Designing an antibody Fv against a Pseudoalteromonas sulfurtransferase

The target is a sulfurtransferase from Pseudoalteromonas, or possibly one domain of it. Its site consists mainly of the end of a helix, the loop that follows, and a second loop nearby.

Target sequence: MKIEVSQYFAMKLACETDCADVYQSMLTGQQDFVLIDVRSNEAYAKSHALGAVNIPTLQISELTMAQYSKAMPIVVYCWGPGCNGATKAAYKLAQMGYQVKEMVGGIHYWEDFERYPVNRRVSQAQN

Starting Fv: VH: QVQLVESGGGVVRPGRSLRLSCAASGFTFSDHNMNWVRQAPGKGLEWVAYINQIGGIEYYRDSVKGRFTISRDDSKNTLYLQMNSLRTEDTAVYYCARNDRVKDSSGNTFKVMDVWGLGTTVTVSS VL: DIVMTQSPLSLSVTPGEPASISCRSSQSLLYRKGLILLDWYLQKPGHSPQLLIYLASNRASGVPDRFSGSGSGTEYTLKISRVEAEDVGVYYCMQRILLPGTFGQGTKLEIK

Modelled complex:
């Protein structure tokens, strides 16, 4: 069975977003999704995208996601292009019935290239 | 049904503090970004502060930055505005307003302030 | 901040006649291709504001079809095809392209 190239790219456009769109949605007050950093707790504590919450991929479950209704759109990110952790998390969330997109570029593109705001834990050794 | 009710207004002297509350009912509070908007006597509407649905992003108009703090407690379905160092120009009716989803003609989702509270009056005078 | 300028600031209309309110922004309110982040509100006497038009031209739920919005670039218009007594109040345009959102000065509509 062949996959149409145009279908592949249509699905890619539907399942992905980029850092600029995510950041712009925050600036305009139009954000309608939860931004989830799926990296380790330690990586999140050191630096994470503005407004992100942390749910590591291995911890994604009905219990950890119970605070969000299935109607709540989810955007996930990981380190960046060399990491498929966000894709694995997105697949897991989609199987649970969530509407999910991957933020392409991850924290590396967000922080290092675009220089968008990040949050850090003040005492990361304590958490 | 969907309802927002503000409280905590009053008459205070300049330099004092007040904490406004906005009690939400009839909807899932944690799914919505929230706003404070004020209206000075005889004047137009003025956006004061915004908080997103997770509480990680806050925005303030310049004239209140450093003095006002918006916050939310999703377990109590309540939005707050802590107003410190009040000035006479802060005298206004304060409204809370929720953002809700709407769609454009292409089906894209956007948020607008669809439901407003009744307002609570803050008077700052010597 | 984006400055929103309304005209006229006051309008007196005979029932059954049309009314038109203009709003000008200091910069484009275009968010993305074909998407304009401008809303209209009505504040009836003694009431809190209510959403009337969103995204320049879409009527909010329960808003009669005699209300319409249009515009492009930096110029926007709210029209009422036949004014009724219940339409009295102050009309505000508001931009949401950037936080903090900003409102026009308001246009008071009265019945003659």
């Amino acid at each position: 069975m062949k996959i149409e190239v145009s279908q592949y790219f249509a699905m890619k456009l539907a399942c992905e977003t980029d850092c600029a769109d995510v950041y712009q949605s925050m600036l305009t007050g139009q954000q309608d999704f939860v931004l989830i950093d799926v990296r380790s707790n330690e990586a999140y504590a050191k630096s994470h995208a503005l407004g992100a919450v942390n749910i590591p991929t291995l911890q994604i479950s009905e219990l950890t996601m119970a605070q969000y209704s299935k109607a709540m759109p989810i955007v996930v990110y990981c380190w960046g292009p060399g990491c498929n952790g966000a894709t694995k998390a997105a697949y897991k969330l989609a199987q649970m019935g969530y509407q999910v997109k991957e933020m392409v570029g991850g924290i590396h593109y967000w922080e290092d290239f675009e220089r968008y705001p990040v949050n850090r834990r003040v005492s990361q050794a304590q958490n | 049904q969907v309802q927002l009710v503000e409280s905590g207004g009053g008459v205070v002297r300049p330099g004092r503090s007040l904490r406004l509350s906005c009690a939400a009912s009839g909807f899932t509070f944690s799914d919505h970004n929230m706003n404070w908007v004020r209206q000075a006597p005889g004047k137009g509407l003025e956006w004061v502060a915004y908080i997103n649905q997770i509480g990680g992003i806050e925005y303030y108009r310049d004239s209140v930055k450093g003095r006002f703090t918006i916050s939310r407690d999703d377990s109590k379905n309540t939005l707050y505005l802590q107003m410190n160092s009040l000035r006479t120009e802060d005298t206004a009716v304060y409204y809370c307003a929720r953002n809700d989803r709407v769609k454009d003609s292409s089906g894209n989702t956007f948020k607008v302030m669809d439901v407003w509270g009744l307002g609570t009056t803050v008077t700052v005078s010597s | 901040d984006i400055v929103m300028t309304q005209s006229p600031l006051s309008l007196s209309v005979t029932p059954g006649e049309p009314a038109s309110i203009s709003c000008r922004s200091s910069q484009s309110l275009l968010y993305r291709k074909g998407l304009i982040l401008l809303d209209w509100y009505l504040q009836k006497p003694g009431h809190s504001p209510q959403l009337l038009i969103y995204l320049a031209s879409n009527r909010a739920s329960g808003v009669p079809d005699r209300f319409s919005g249009s515009g492009s670039g930096t110029e926007y218009t709210l029209k009422i095809s036949r004014v009724e007594a219940e339409d009295v109040g102050v009309y505000y345009c508001m931009q949401r392209i950037l936080l903090p959102g900003t409102f026009g000065q308001g246009t008071k509509l009265e019945i003659k």

All structures and binding effects described here come from computation, not from measurement. Numbering runs sequentially along each chain rather than by an antibody scheme. Binder residues are marked VH or VL, and the rest belong to the target.

At the start, VL faces the helix from Asp21 to Thr28, while VH covers the loop from Gly29 to Asp32 and reaches Met26, Leu27, Leu50, Gly51 and Met72. Each variant is compared with the reference, the best design so far.

1. Problem: What happens when VH G56T replaces a glycine in CDR-H2 with threonine? Solution: The variant ranks far higher and becomes the reference. Glycine only grazes Leu50, whereas threonine rests against Gly51 and hydrogen-bonds to its backbone. Elsewhere, VH Tyr59 and VL Arg32 gain hydrogen bonds to the backbones of Met26 and Asp21, respectively, while VL Leu99 loses contact with Gly29. A short side chain with a hydroxyl plausibly suits the accessible backbone around a target glycine.

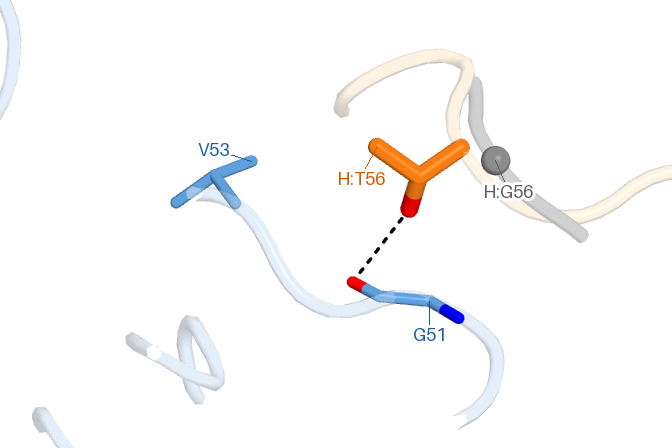
VH G56T beside Gly51 and Val53, with the old residue gray, the new one orange and target residues blue. Throughout, dashed lines are the polar contacts of just the one model drawn; the description keeps to bonds found in a majority of the models.

2. Problem: How does the smaller side chain of VH F110V fare in CDR-H3? Solution: The swap is predicted to improve binding and is carried forward. Phenylalanine lies against Gln30, which valine hardly reaches. Reduced contact does not explain the gain, though a large nonpolar ring may be a poor partner for a polar glutamine.

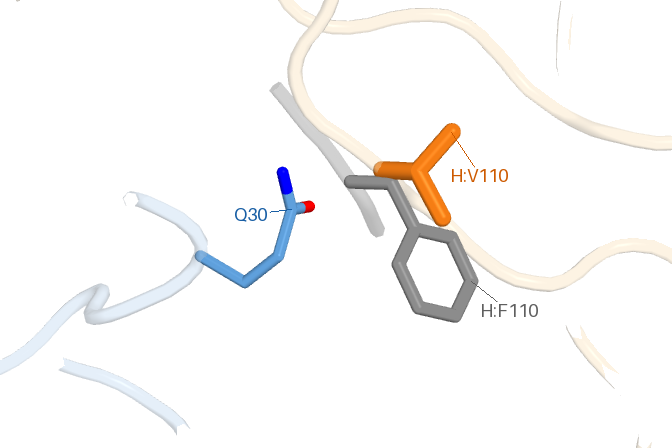
VH F110V with target Gln30.

3. Problem: Does removing a positive charge from CDR-H3, with VH R101S, matter? Solution: The variant ranks about level, and the reference stays. Arginine merely brushes Asp32, and serine has no lasting contact with the target. VH Lys111 meanwhile gains packing against Gln30 but loses its hydrogen bond to the Gln31 backbone. Despite the nearby acid, the arginine appears to contribute little.

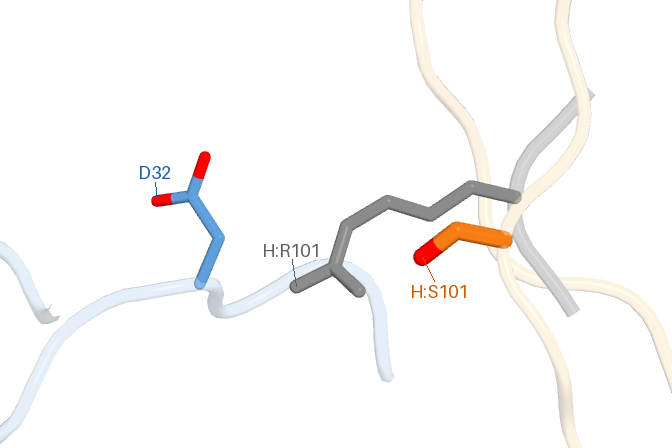
VH R101S with target Asp32.

4. Problem: What follows when VL R96L puts a hydrophobic residue into CDR-L3? Solution: The modelled interaction gets weaker, so the swap is dropped. Arginine lightly touches Thr28 and Gln30, and leucine is just as marginal against Leu27 and Thr28. VH Tyr50 gains contact with Gly29, and VL Leu99 with Leu27, so the contacts do not account for the decline. Perhaps a position near Gln30 prefers a polar group.

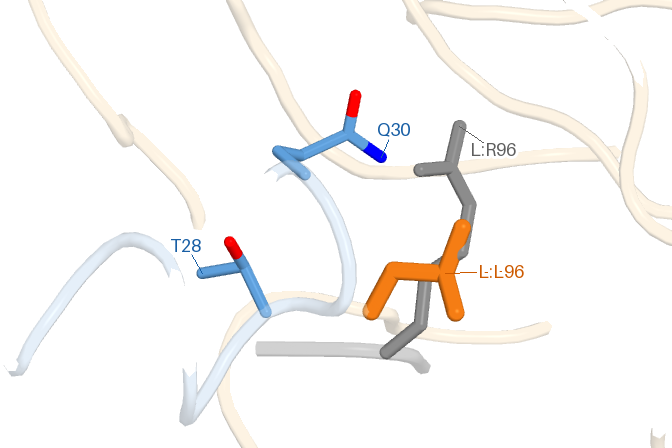
VL R96L with target Thr28 and Gln30.

5. Problem: What is the effect of VL Y31V, from an aromatic to a short branched residue in CDR-L1? Solution: This variant scores far below the reference and is set aside. Tyrosine spans Gln24, Thr28 and Gln30, but valine keeps only Gln24, and VH Ile54 loses contact with Val34. There are gains too: VL Arg32 forms a salt bridge with Asp18 and a hydrogen bond from its own backbone to Gln24, and VH Ile57 reaches Leu50. Valine may suffer because it offers neither the ring's reach nor a polar group for this polar patch.

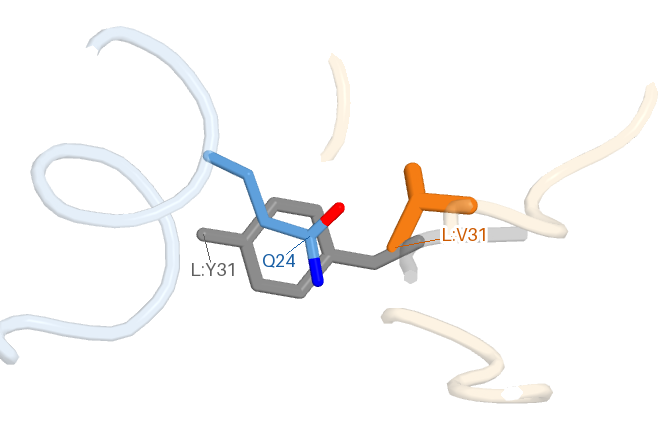
VL Y31V with target Gln24, the old binder superimposed on the new pose.

6. Problem: How does CDR-H2 respond to the added bulk of VH N52W? Solution: The swap is predicted to impair binding, and asparagine stays. Tryptophan presses against Gln31, which asparagine only skims. The added contact leaves the result unexplained, although fitting so large a ring against the target loop may carry a cost.

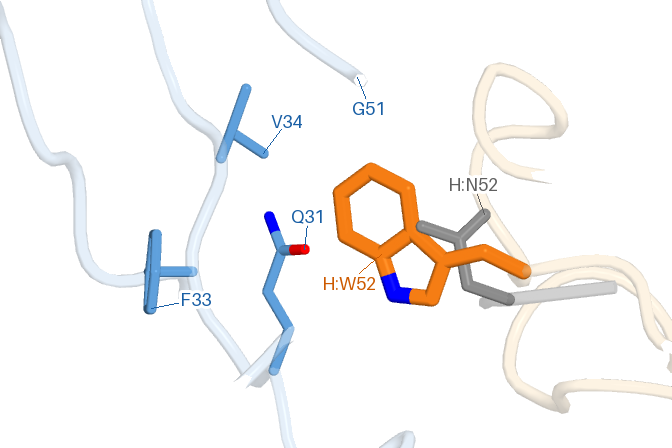
VH N52W among target Gln31, Phe33, Val34 and Gly51.

7. Problem: What comes of VH N33T, which trades one small polar residue for another in CDR-H1? Solution: It ranks far lower, leaving the reference in place. In the reference, asparagine hydrogen-bonds to the Gly29 backbone. Threonine makes no stable contact, and new packing between VH Tyr50 and Gly29 does not compensate. The likely lesson is that polarity alone is insufficient, because a hydrogen bond also needs suitable length and direction.

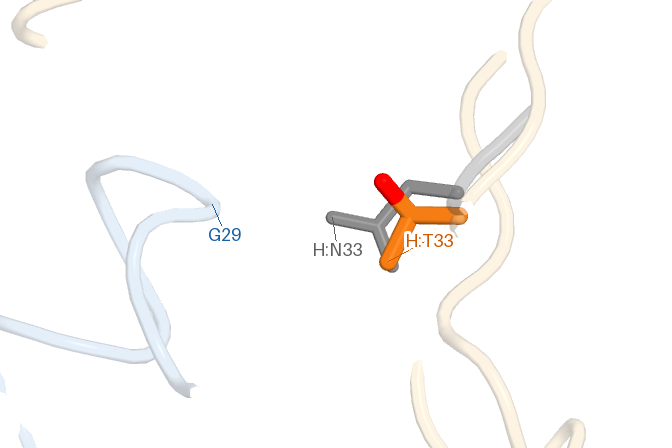
VH N33T with target Gly29.

8. Problem: Where does VH I57M, a longer and more flexible hydrophobe in CDR-H2, rank? Solution: It ranks lower and is not kept. Isoleucine sits against Met26 and Gly51, and methionine retains both while adding Leu50. Contacts alone do not explain the drop. The stiffer, branched isoleucine may give up less freedom on settling into this patch.

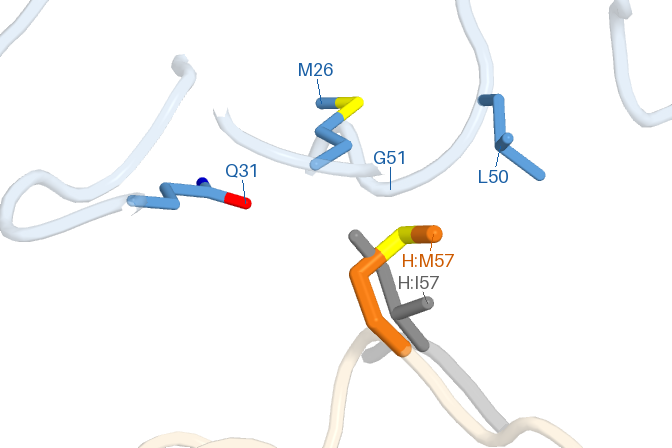
VH I57M among target Met26, Gln31, Leu50 and Gly51.

9. Problem: What does the longer polar side chain of VH T56Q do in CDR-H2? Solution: The modelled interaction gets weaker, and threonine remains. Glutamine still lies against Gly51 but lacks the hydrogen bond to its backbone. VH Ile57 picks up Leu50, while VH Ile54 loses Val34. This supports the inference that threonine's value lies in a well-placed hydroxyl.

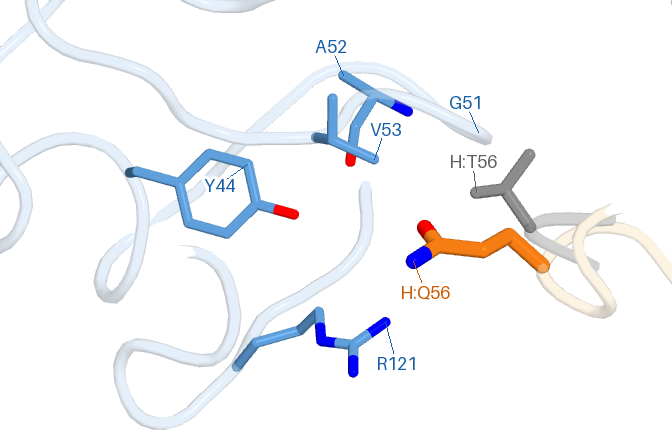
VH T56Q among target Tyr44, Gly51, Ala52, Val53 and Arg121.

10. Problem: How does an acid fare in CDR-L1, with VL Y31D? Solution: Predicted binding is essentially unchanged, so the reference keeps tyrosine. Aspartate gives up the ring's packing with Gln24, Thr28 and Gln30, and only grazes Gln24. However, VL Arg32 gains a salt bridge with Asp18 and contact with Ala20, and VH Lys111 meets Asp32. The ring is therefore replaceable. Since the valine variant also gains that salt bridge, aspartate's polarity or the other new contacts may make the difference.

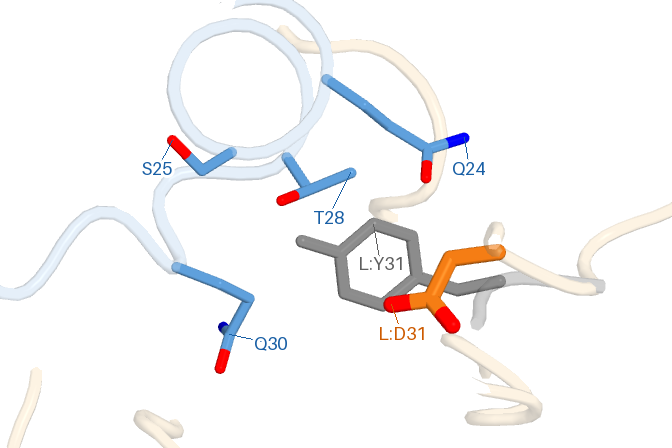
VL Y31D among target Gln24, Ser25, Thr28 and Gln30.

11. Problem: Does the kind of positive side chain matter in CDR-L1, as in VL R32K? Solution: The variant scores about even with the reference, which is retained. Arginine lies against Asp21, forms a salt bridge with it and hydrogen-bonds to its backbone, whereas lysine holds no persistent contact. The lost contacts would suggest a penalty, so they may be worth little, perhaps because water competes for them.

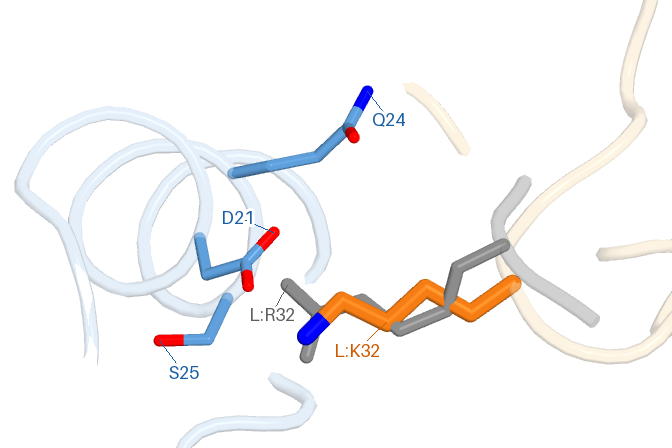
VL R32K with target Asp21, Gln24 and Ser25.

12. Problem: What happens when VL R96H places histidine in CDR-L3? Solution: The variant scores above the reference and replaces it. Both residues make only glancing contact with Thr28 and Gln30, and elsewhere VH Ile57 gains Leu50. The local contacts offer no clear cause. Given the leucine result, a compact side chain that remains polar may suit this position.

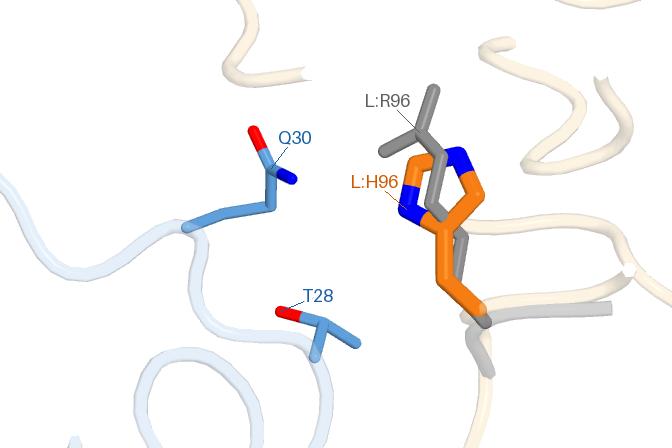
VL R96H with target Thr28 and Gln30.

13. Problem: And what does histidine do in CDR-L1, with VL L37H? Solution: The swap is predicted to impair binding greatly and is discarded. Either residue rests against Thr28, but the surroundings change. VH Tyr59 and VL Arg32 lose their hydrogen bonds to the Met26 and Asp21 backbones, and VL Tyr31 loses Gln30, although VL Leu99 gains packing with Leu27. A flat polar ring in place of leucine may shift how the Fv sits on the helix.

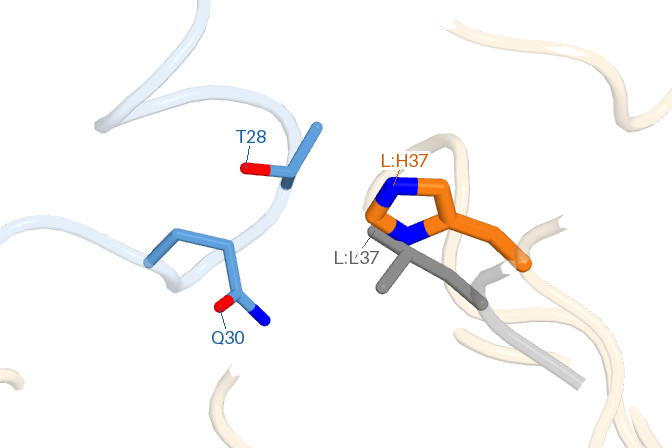
VL L37H with target Thr28 and Gln30.

14. Problem: What results from making a CDR-H2 position polar with VH I57Q? Solution: The modelled interaction gets much weaker, and isoleucine stays. Isoleucine now bridges Met26, Leu50 and Gly51, while glutamine holds only Met26. VL Arg32 also loses its hydrogen bond to the Asp21 backbone. Together with the methionine result, this suggests that the patch rewards both hydrophobicity and a compact, branched shape.

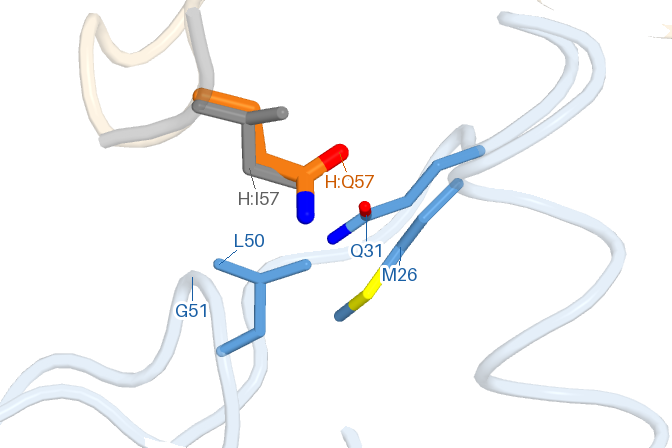
VH I57Q among target Met26, Gln31, Leu50 and Gly51.

The best design overall carries VH G56T/F110V and VL R96H, and it ranks far higher than the start, with a confidently predicted interface.

Final Fv: VH: QVQLVESGGGVVRPGRSLRLSCAASGFTFSDHNMNWVRQAPGKGLEWVAYINQIGTIEYYRDSVKGRFTISRDDSKNTLYLQMNSLRTEDTAVYYCARNDRVKDSSGNTVKVMDVWGLGTTVTVSS VL: DIVMTQSPLSLSVTPGEPASISCRSSQSLLYRKGLILLDWYLQKPGHSPQLLIYLASNRASGVPDRFSGSGSGTEYTLKISRVEAEDVGVYYCMQHILLPGTFGQGTKLEIK

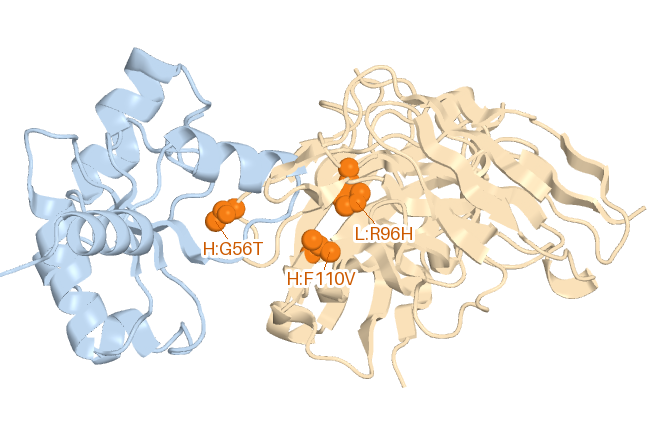
The whole final complex, with the target pale blue, the binder pale orange and the side chains that differ from the start as orange spheres.

What, then, does this target want from a binder? The predictions favor hydrogen bonds to its backbone, especially from VH Thr56 to Gly51 and from VH Asn33 to Gly29. VH Tyr59, VH Lys111 and VL Leu99 also bond to the backbone, at Met26, Gln31 and Leu27, although no swap tests them. For packing, the predictions favor branched hydrophobes: VH Ile57 across Met26, Leu50 and Gly51, and VL Leu37 against Thr28. Where contact is light, they prefer valine to phenylalanine at VH 110, and histidine to arginine or leucine at VL 96. They tolerate serine at VH 101, lysine at VL 32 and aspartate at VL 31. They argue against valine at VL 31, histidine at VL 37, tryptophan at VH 52, long flexible residues at VH 57, and polar substitutes that miss the backbone hydrogen bonds at VH 33 and VH 56.